Q: The target is a bacterial SpoU-type tRNA/rRNA methyltransferase domain-containing protein, with this sequence: MLKLNARQLRTTEPDREVVKGIKKNPIYIILDNVLDTYNVGAIFRLCDAAAARKIYLCGATETPPNPKIKKASVSTWKWVDWEYAETAVSAIARLKAQNSQLKTDSPQAEKFKIVAVEQGKGSIDIKNFKPTYPLALVVGNETYGVSQEVLKIVDEIVELPMFGVNKSLNCMVACGIVLYKILELKN

The starting design is a 92-residue minibinder: QRLEDDVEVEQYERDDDDDDDGGIVYLLKFPRLGVAARVHGKASEEELRRIVELVRELVAKDKRIRLVNVRLRKRKVHLILEGGEMREMPLQ

This is the structural model for those sequences.
């Protein structure tokens, strides 16, 4: 079993063979202008815990080597795969292009599903969400949510029902809830 | 807002502890190149235009660049490449 603290203390860099040995889930995370470095770092930790394949840091989203991301991620940014995209739309386009090439090489490859975590018109309650794989999960800006350009091109919008006074949930918390629901359903 | 015909500019502030350049951040978007620059620290329009030219020169030399992260007070530039590879260079 891979232990973060024990194995990190034995190396100065992430052990590539340990990282290769992790069976990754066919799940990608797209951060659409997530500004708070604690949220970004926490999502790195979440993606490590969930064995997600890659994080796209888009637009104004903070990136390594920001020291607050290093702290908040507990250094998981070093072995969680990530890249930057100018926009979340361009990140989605890259994923669809990569999946299209995989279909050419292996026609049985499943269709890439793009899912936004957001409230609003056209969303479905998470209890009715039926994930298919591979899947990209989009989480949005702390104030403005997922950008309108992204909402126009996603396949589904999943919302967490809010039963209290507050209408919104922290994007990292929402990401974690949706991600682990998806993993539960994958079994 | 546009700094030039092909460069969009957004300005925002960060209110977290990461304030090595005073909390002001500019995001410069280059839609035709598919790259961005993030500038940490207060900058004049003229300084931002010099950074635009720097980005164009760097991208011309290496098409894998996705983000040019500039820290004005530290005089450092971090290049974020395709796949998350990172490089560091001095500013100027």
């Amino acid at each position: 079993m891979l232990k973060l603290n024990a194995r990190q203390l034995r190396t100065t860099e992430p052990d590539r063979e340990v990282v290769k040995g992790i069976k990754k889930n066919p799940i990608y995370i797209i951060l659409d202008n997530v500004l708070d470095t604690y949220n970004v770092g926490a999502i790195f930790r979440l993606c490590d815990a969930a064995a997600a394949r890659k994080i796209y840091l888009c637009g104004a989203t903070e990136t390594p080597p920001n020291p607050k991301i290093k702290k908040a991620s507990v250094s998981t940014w070093k072995w969680v795969d990530w890249e930057y995209a100018e926009t979340a739309v361009s990140a989605i386009a890259r994923l669809k292009a990569q999946n299209s090439q995989l279909k050419t090489d292996s026609p049985q490859a499943e269709k890439f599903k793009i899912v936004a975590v957001e409230q609003g018109k056209g969303s479905i309650d998470i209890k009715n969400f039926k994930p298919t794989y591979p899947l990209a999960l989009v989480v949005g800006n702390e104030t403005y949510g997922v950008s309108q350009e992204v909402l126009k091109i996603v396949d589904e919008i999943v919302e967490l029902p809010m039963f209290g006074v507050n209408k919104s949930l922290n994007c990292m918390v929402a990401c974690g809830i949706v991600l682990y629901k998806i993993l539960e359903l994958k079994n | 807002q546009r700094l030039e015909d092909d460069v969009e500019v957004e300005q925002y502030e960060r209110d977290d502890d990461d304030d090595d350049d005073g909390g002001i951040v500019y995001l410069l978007k280059f839609p035709r190149l598919g790259v961005a620059a993030r500038v940490h620290g207060k900058a004049s329009e003229e300084e931002l235009r010099r950074i635009v030219e720097l980005v164009r020169e760097l991208v011309a030399k290496d098409k894998r660049i996705r983000l040019v992260n500039v820290r004005l007070r530290k005089r450092k530039v971090h290049l974020i490449l395709e796949g998350g590879e990172m490089r560091e260079m001095p500013l100027q």

Where do they meet?

A: The binder's strands lie against the target's loop from Gly59 to Pro65 and its nearby Trp82, Tyr84 and Glu86, while an acidic binder loop reaches target Lys68. All structures and binding changes here are computational predictions, not experimental observations.

Q: The first trial changes the binder's aspartate 17 to leucine, leucine 27 to phenylalanine, lysine 29 to glutamate and arginine 38 to leucine. What happens?

A: This variant is expected to be a much weaker binder, and it cannot be placed reliably on the target. Leucines cannot keep the salt bridges from Asp17 to target Lys68 and Arg38 to target Glu62. Glu29 may also repel target Glu86, and Phe27 may crowd target Gly59 and Ala60, but the effects cannot be separated.

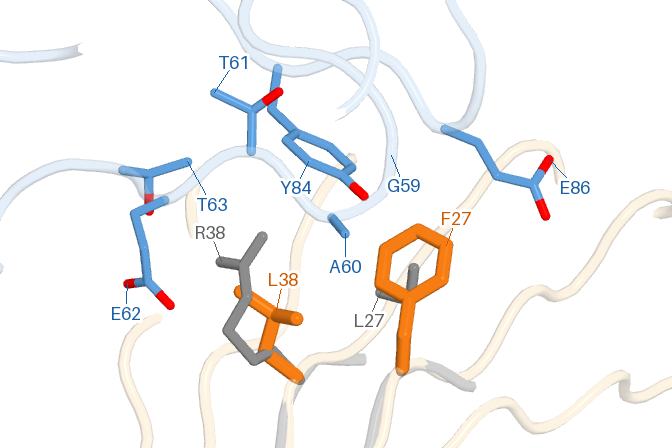
Arginine 38 to leucine and leucine 27 to phenylalanine, overlaid on the earlier pose near target Gly59, Ala60 and Glu62, with old side chains gray, new ones orange and target residues blue. Only one of the repeated predictions is pictured each time, with dashes for its possible hydrogen bonds; the description keeps to bonds found in a majority of the models.

Q: What about leucine 67 to proline, in strand 4?

A: That is expected to reduce affinity sharply. Leu67 rests against target Thr63 and Tyr84, whereas the variant has no dependable binding position. Proline lacks a backbone amide hydrogen, so it may disrupt the strand as well as the packing.

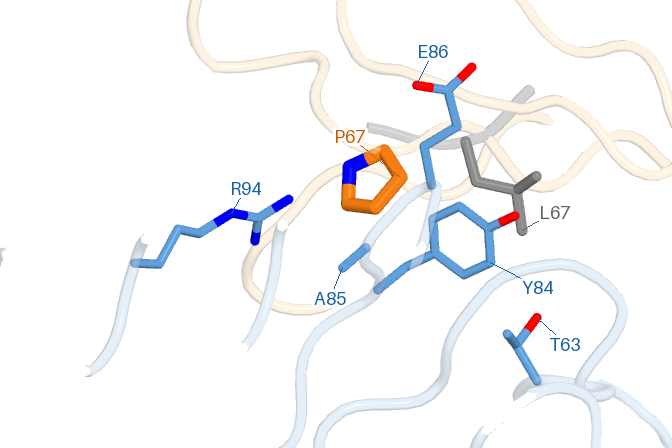
Leucine 67 to proline, overlaid on the earlier pose near target Thr63 and Tyr84.

Q: And methionine 86 to isoleucine, in strand 6?

A: The change is expected to enhance affinity, and it is carried forward in the best design so far. Both side chains touch target Pro64, Pro65, Trp77 and Trp82, so the contacts alone do not explain the gain. Perhaps the less flexible isoleucine gives up less freedom on settling against these nonpolar rings.

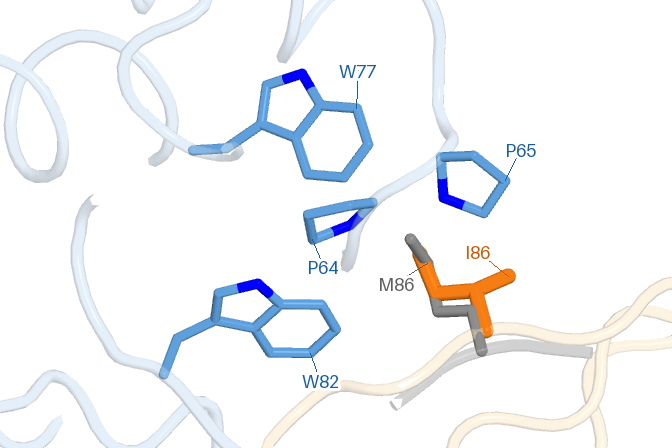
Methionine 86 to isoleucine, with target Pro64, Pro65, Trp77 and Trp82.

Q: What comes of aspartate 17 to asparagine, phenylalanine 30 to tryptophan, glycine 34 to asparagine and isoleucine 80 to lysine?

A: A far weaker binder is expected, with an uncertain placement. Lys80 puts a charge where Ile80 makes nonpolar contact with target Trp82. That could be costly, though so could altering Phe30, whose backbone hydrogen-bonds to target Glu86, or either of the other positions.

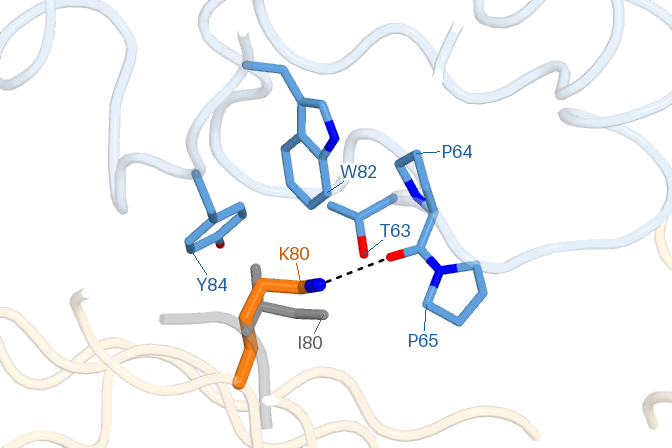
Isoleucine 80 to lysine, with target Thr63, Trp82 and Tyr84.

Q: How about arginine 14 to glutamate, arginine 38 to methionine, arginine 71 to glutamate and isoleucine 80 to valine?

A: Together they are expected to reduce affinity greatly. No reliable complex emerges, but all three arginines lie near target Glu62, and Arg14 and Arg38 form salt bridges with it. Removing positive charges and adding negative ones probably turns attraction into repulsion, while Val80 offers target Trp82 less surface.

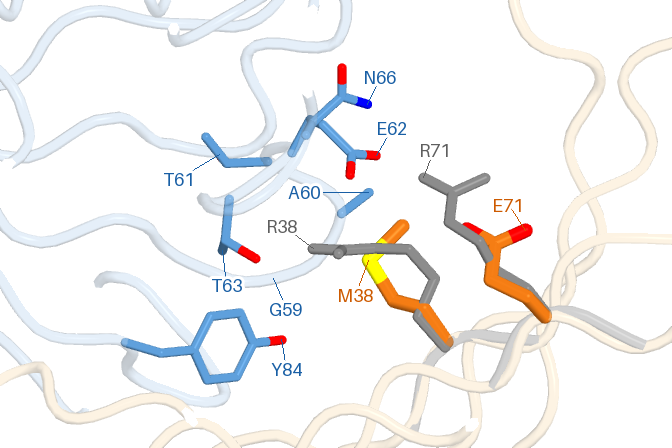
Arginine 38 to methionine and arginine 71 to glutamate, overlaid on the earlier pose near target Thr61, Glu62 and Asn66.

Q: What does isoleucine 80 to leucine do, in strand 5?

A: It is expected to make a much weaker binder. Leu80 still touches target Trp82 and also reaches target Thr63, so no lost contact accounts for the drop. The position may depend on isoleucine's particular shape, which branches near the backbone and suits strands.

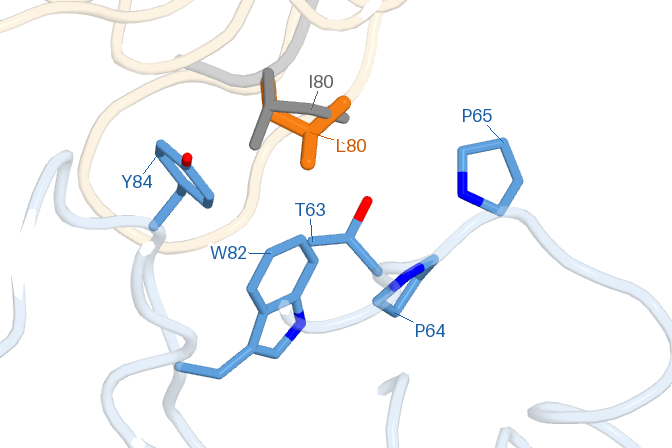
Isoleucine 80 to leucine, with target Thr63 and Trp82.

Q: And arginine 14 to glutamine, in strand 1?

A: Affinity is expected to stay about the same, and the change is not kept. Gln14 retains the hydrogen bond to the backbone of target Leu35 but loses the salt bridge to target Glu62. Either that bridge matters little, or a new one between binder Asp18 and target Lys68 compensates.

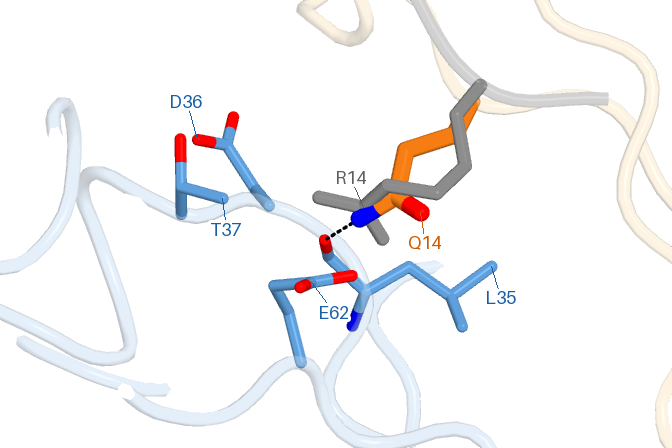
Arginine 14 to glutamine, with target Leu35, Asp36 and Glu62.

Q: How does a trial with valine 9 to leucine, arginine 14 to tryptophan, aspartate 18 to proline and lysine 29 to valine fare?

A: This is expected to be a stronger binder, and it becomes the best design so far, with all four changes joining Ile86. Trp14 trades arginine's polar bonds for packing against target Leu35 and Asp36. Val29 touches target Glu86, as lysine does, while Leu9 and Pro18 make no lasting contact.

Elsewhere, binder Tyr12 gains a hydrogen bond and packing with target Asn33, and binder Ala36 reaches target Glu86. The hydrogen bonds from Phe30 to target Glu86 and Arg38 to target Thr61 disappear, as does Arg66's contact with target Tyr84. Tryptophan's broad ring plausibly helps by covering the target loop, but no change is tested alone.

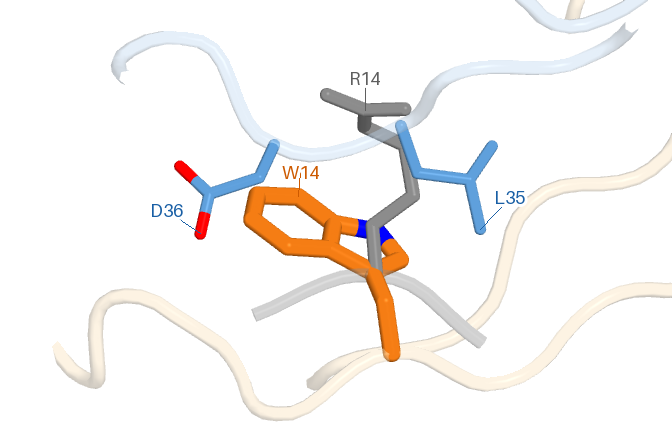
Arginine 14 to tryptophan near target Leu35 and Asp36, with the old binder overlaid on the new pose.

Q: What follows from histidine 78 to threonine, in strand 5?

A: It is expected to reduce affinity markedly. His78 lies against target Pro65, whereas Thr78 has no consistent partner and the binder sits differently. Threonine may be too short to reach the proline ring.

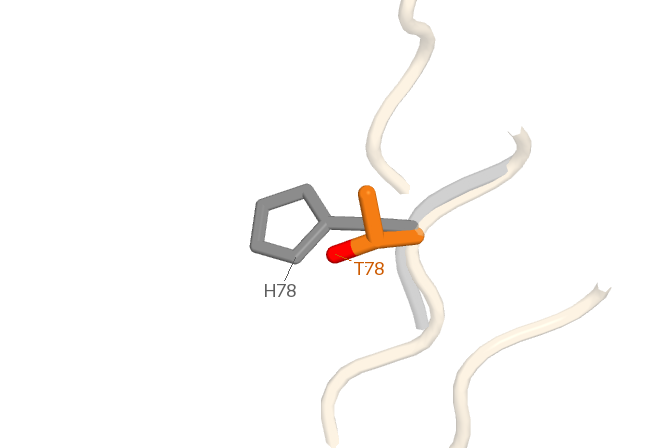
Histidine 78 to threonine, with the old binder overlaid on the new pose and no target residue close enough to draw.

Q: And asparagine 69 to glutamine, in strand 4?

A: The result is expected to be a far weaker binder. The side chain's hydrogen bond moves from target Glu62 to target Thr63, and binder Ile86 loses contact with target Trp82. Since the amide group is unchanged, the extra length seems to disturb the fit.

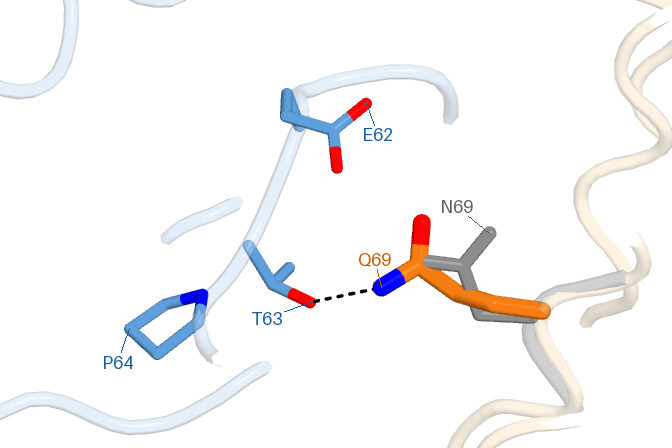
Asparagine 69 to glutamine, with target Glu62, Thr63 and Pro64.

Q: What about histidine 40 to tyrosine, in strand 3?

A: This change is expected to reduce affinity greatly. His40 only grazes target Glu62, while Tyr40 hydrogen-bonds to it, and other contacts appear, including a salt bridge from binder Asp16 to target Lys68. However, Tyr12 leaves target Asn33, and Trp14 exchanges target Asp36 for Glu62. The new bonds may not make up for disturbing strand 1.

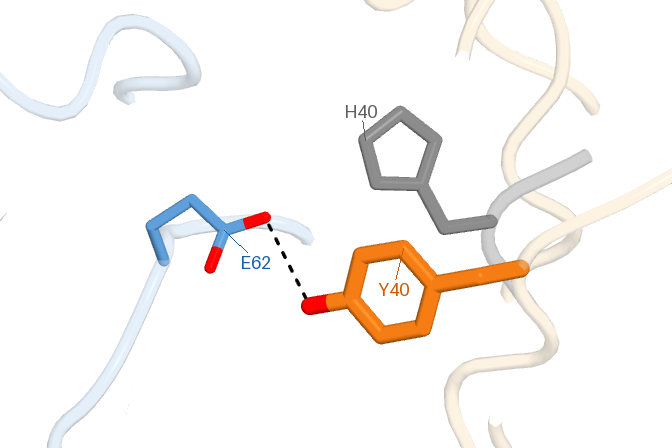
Histidine 40 to tyrosine, with target Glu62.

Q: Suppose the changes are tyrosine 12 to histidine, arginine 38 to tryptophan, leucine 67 to phenylalanine and isoleucine 86 to tyrosine?

A: A much weaker binder is expected, without a settled position on the target. Trp38 cannot form the salt bridge to target Glu62, and His12 may fall short of target Asn33. Larger rings at positions 67 and 86 could crowd target Tyr84 and Trp82. Any of these might contribute.

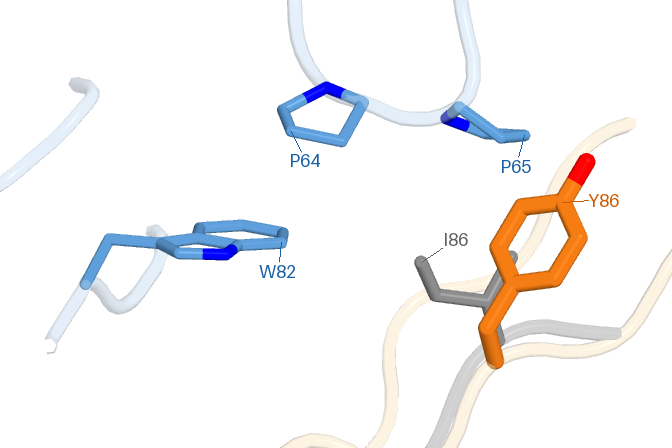
Isoleucine 86 to tyrosine, overlaid on the earlier pose near target Pro64, Pro65 and Trp82.

Q: And aspartate 20 to leucine, alanine 36 to methionine, arginine 38 to phenylalanine and leucine 67 to valine?

A: That combination is expected to reduce affinity severely, and its contacts are uncertain. Asp20 has no regular target partner to lose, but Arg38's charge pairing with target Glu62 is again removed. Methionine may not fit where the small Ala36 meets target Tyr84 and Glu86, and Val67 has less reach toward that tyrosine.

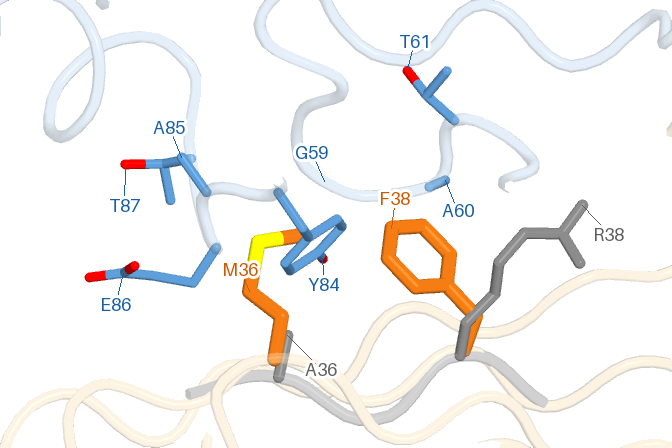
Arginine 38 to phenylalanine and alanine 36 to methionine, overlaid on the earlier pose near target Ala60, Tyr84 and Glu86.

Q: What does leucine 67 to isoleucine do by itself?

A: It is expected to give a much weaker binder. Leu67 contacts target Tyr84, while the variant cannot be positioned with confidence. The two side chains are alike in size and both nonpolar, which suggests that the position of the branch matters here.

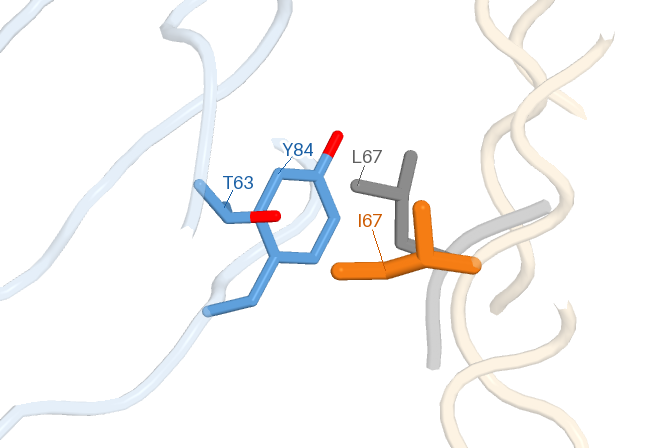
Leucine 67 to isoleucine, with target Thr63 and Tyr84.

Q: How about isoleucine 80 to tryptophan?

A: This is expected to reduce affinity steeply. The binder adopts another orientation, with Trp80 against target Tyr84 and Glu86 instead of target Trp82. The large ring probably cannot fit the space that isoleucine fills.

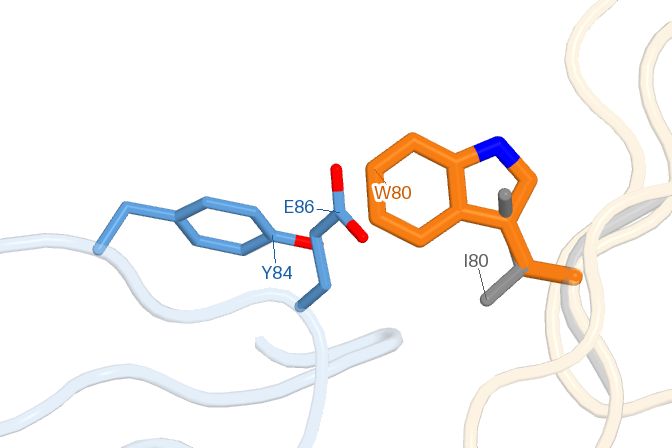
Isoleucine 80 to tryptophan near target Tyr84 and Glu86, with the old binder overlaid on the new pose.

Q: What happens with aspartate 17 to glutamine, valine 29 to lysine, valine 35 to histidine and histidine 78 to isoleucine?

A: The variant is expected to be a weaker binder than the best design so far. Gln17 loses the salt bridge to target Lys68. Lys29 keeps contact with target Glu86, His35 brushes it as valine does, and Ile78 still meets target Pro65. Phe30 even regains its backbone bond to target Glu86, and Ile86 its contact with target Trp77. The lost bridge is a plausible cause, though it is not isolated.

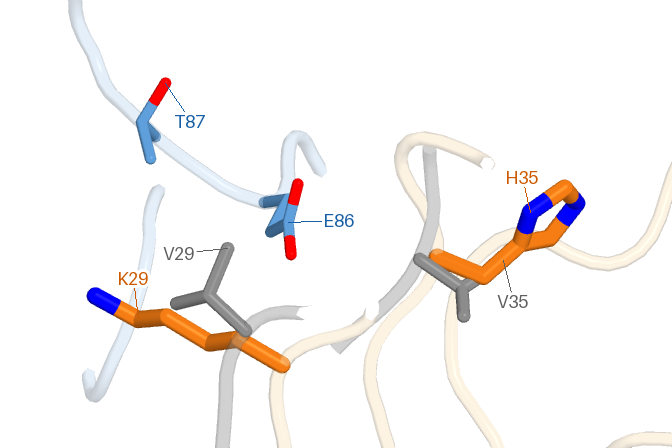
Valine 29 to lysine and valine 35 to histidine, with target Glu86 and Thr87.

Q: And valine 29 to lysine, leucine 67 to phenylalanine, histidine 78 to tryptophan and methionine 89 to phenylalanine?

A: These are expected to reduce affinity greatly, and no trustworthy arrangement emerges. Bigger rings may crowd the places where Leu67 meets target Tyr84 and His78 meets target Pro65. Lys29, beside target Glu86, could also matter, as could replacing Met89, although it has no stable target contact.

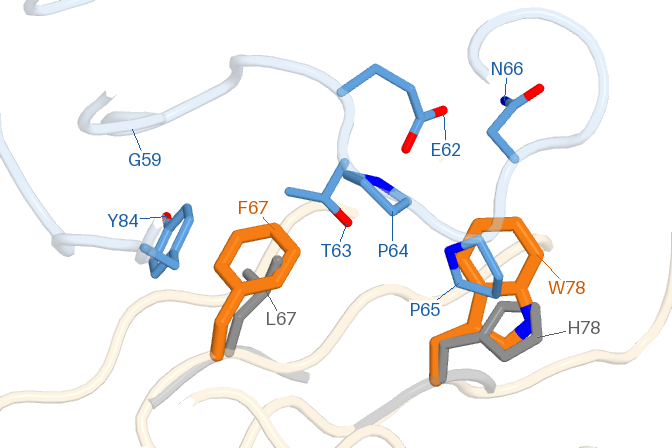
Histidine 78 to tryptophan and leucine 67 to phenylalanine, overlaid on the earlier pose near target Pro65 and Tyr84.

Q: Which design comes out best overall?

A: The one combining methionine 86 to isoleucine with valine 9 to leucine, arginine 14 to tryptophan, aspartate 18 to proline and lysine 29 to valine. It is expected to be a much stronger binder than the start, and its interface is predicted with confidence.

Its sequence is: QRLEDDVELEQYEWDDDPDDDGGIVYLLVFPRLGVAARVHGKASEEELRRIVELVRELVAKDKRIRLVNVRLRKRKVHLILEGGEIREMPLQ

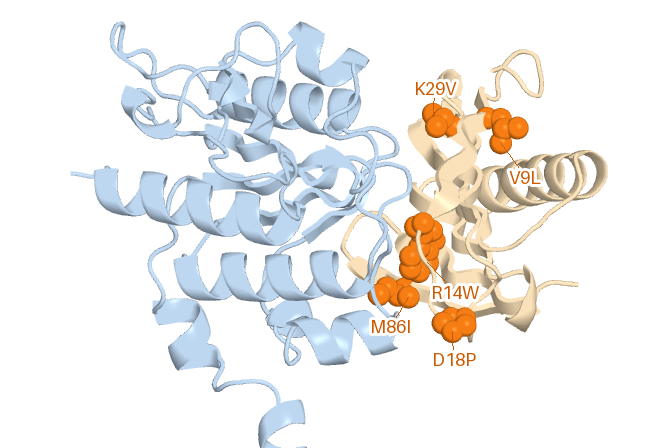
The final complex, with the target pale blue, the binder pale orange and side chains that differ from the start as orange spheres.

Q: So what does this target want from a binder?

A: The predictions favor precisely shaped side chains against the target's rings: Leu67 on target Tyr84, Ile80 on target Trp82, His78 on target Pro65, and Ile86 on target Pro64, Pro65 and Trp82.

They also favor polar partners for its charges. Binder Arg38 and Arg71 pair with target Glu62, the short amide of Asn69 hydrogen-bonds to it, and Asp17 pairs with target Lys68. Aromatic Tyr12 and Trp14 cover the target loop at Asn33, Leu35 and Asp36, while Leu27, Val29 and the small Ala36 add packing near target Ala60 and Glu86. Apart from Asn69, support for these choices comes from grouped changes and is less certain.

The predictions argue against stripping positive charge from around target Glu62 wholesale, or putting proline at binder position 67, threonine at 78, tryptophan at 80 or tyrosine at 40. Even conservative changes at 67, 69 and 80 are expected to reduce affinity greatly, so neither similar chemistry nor an added contact guarantees a better fit.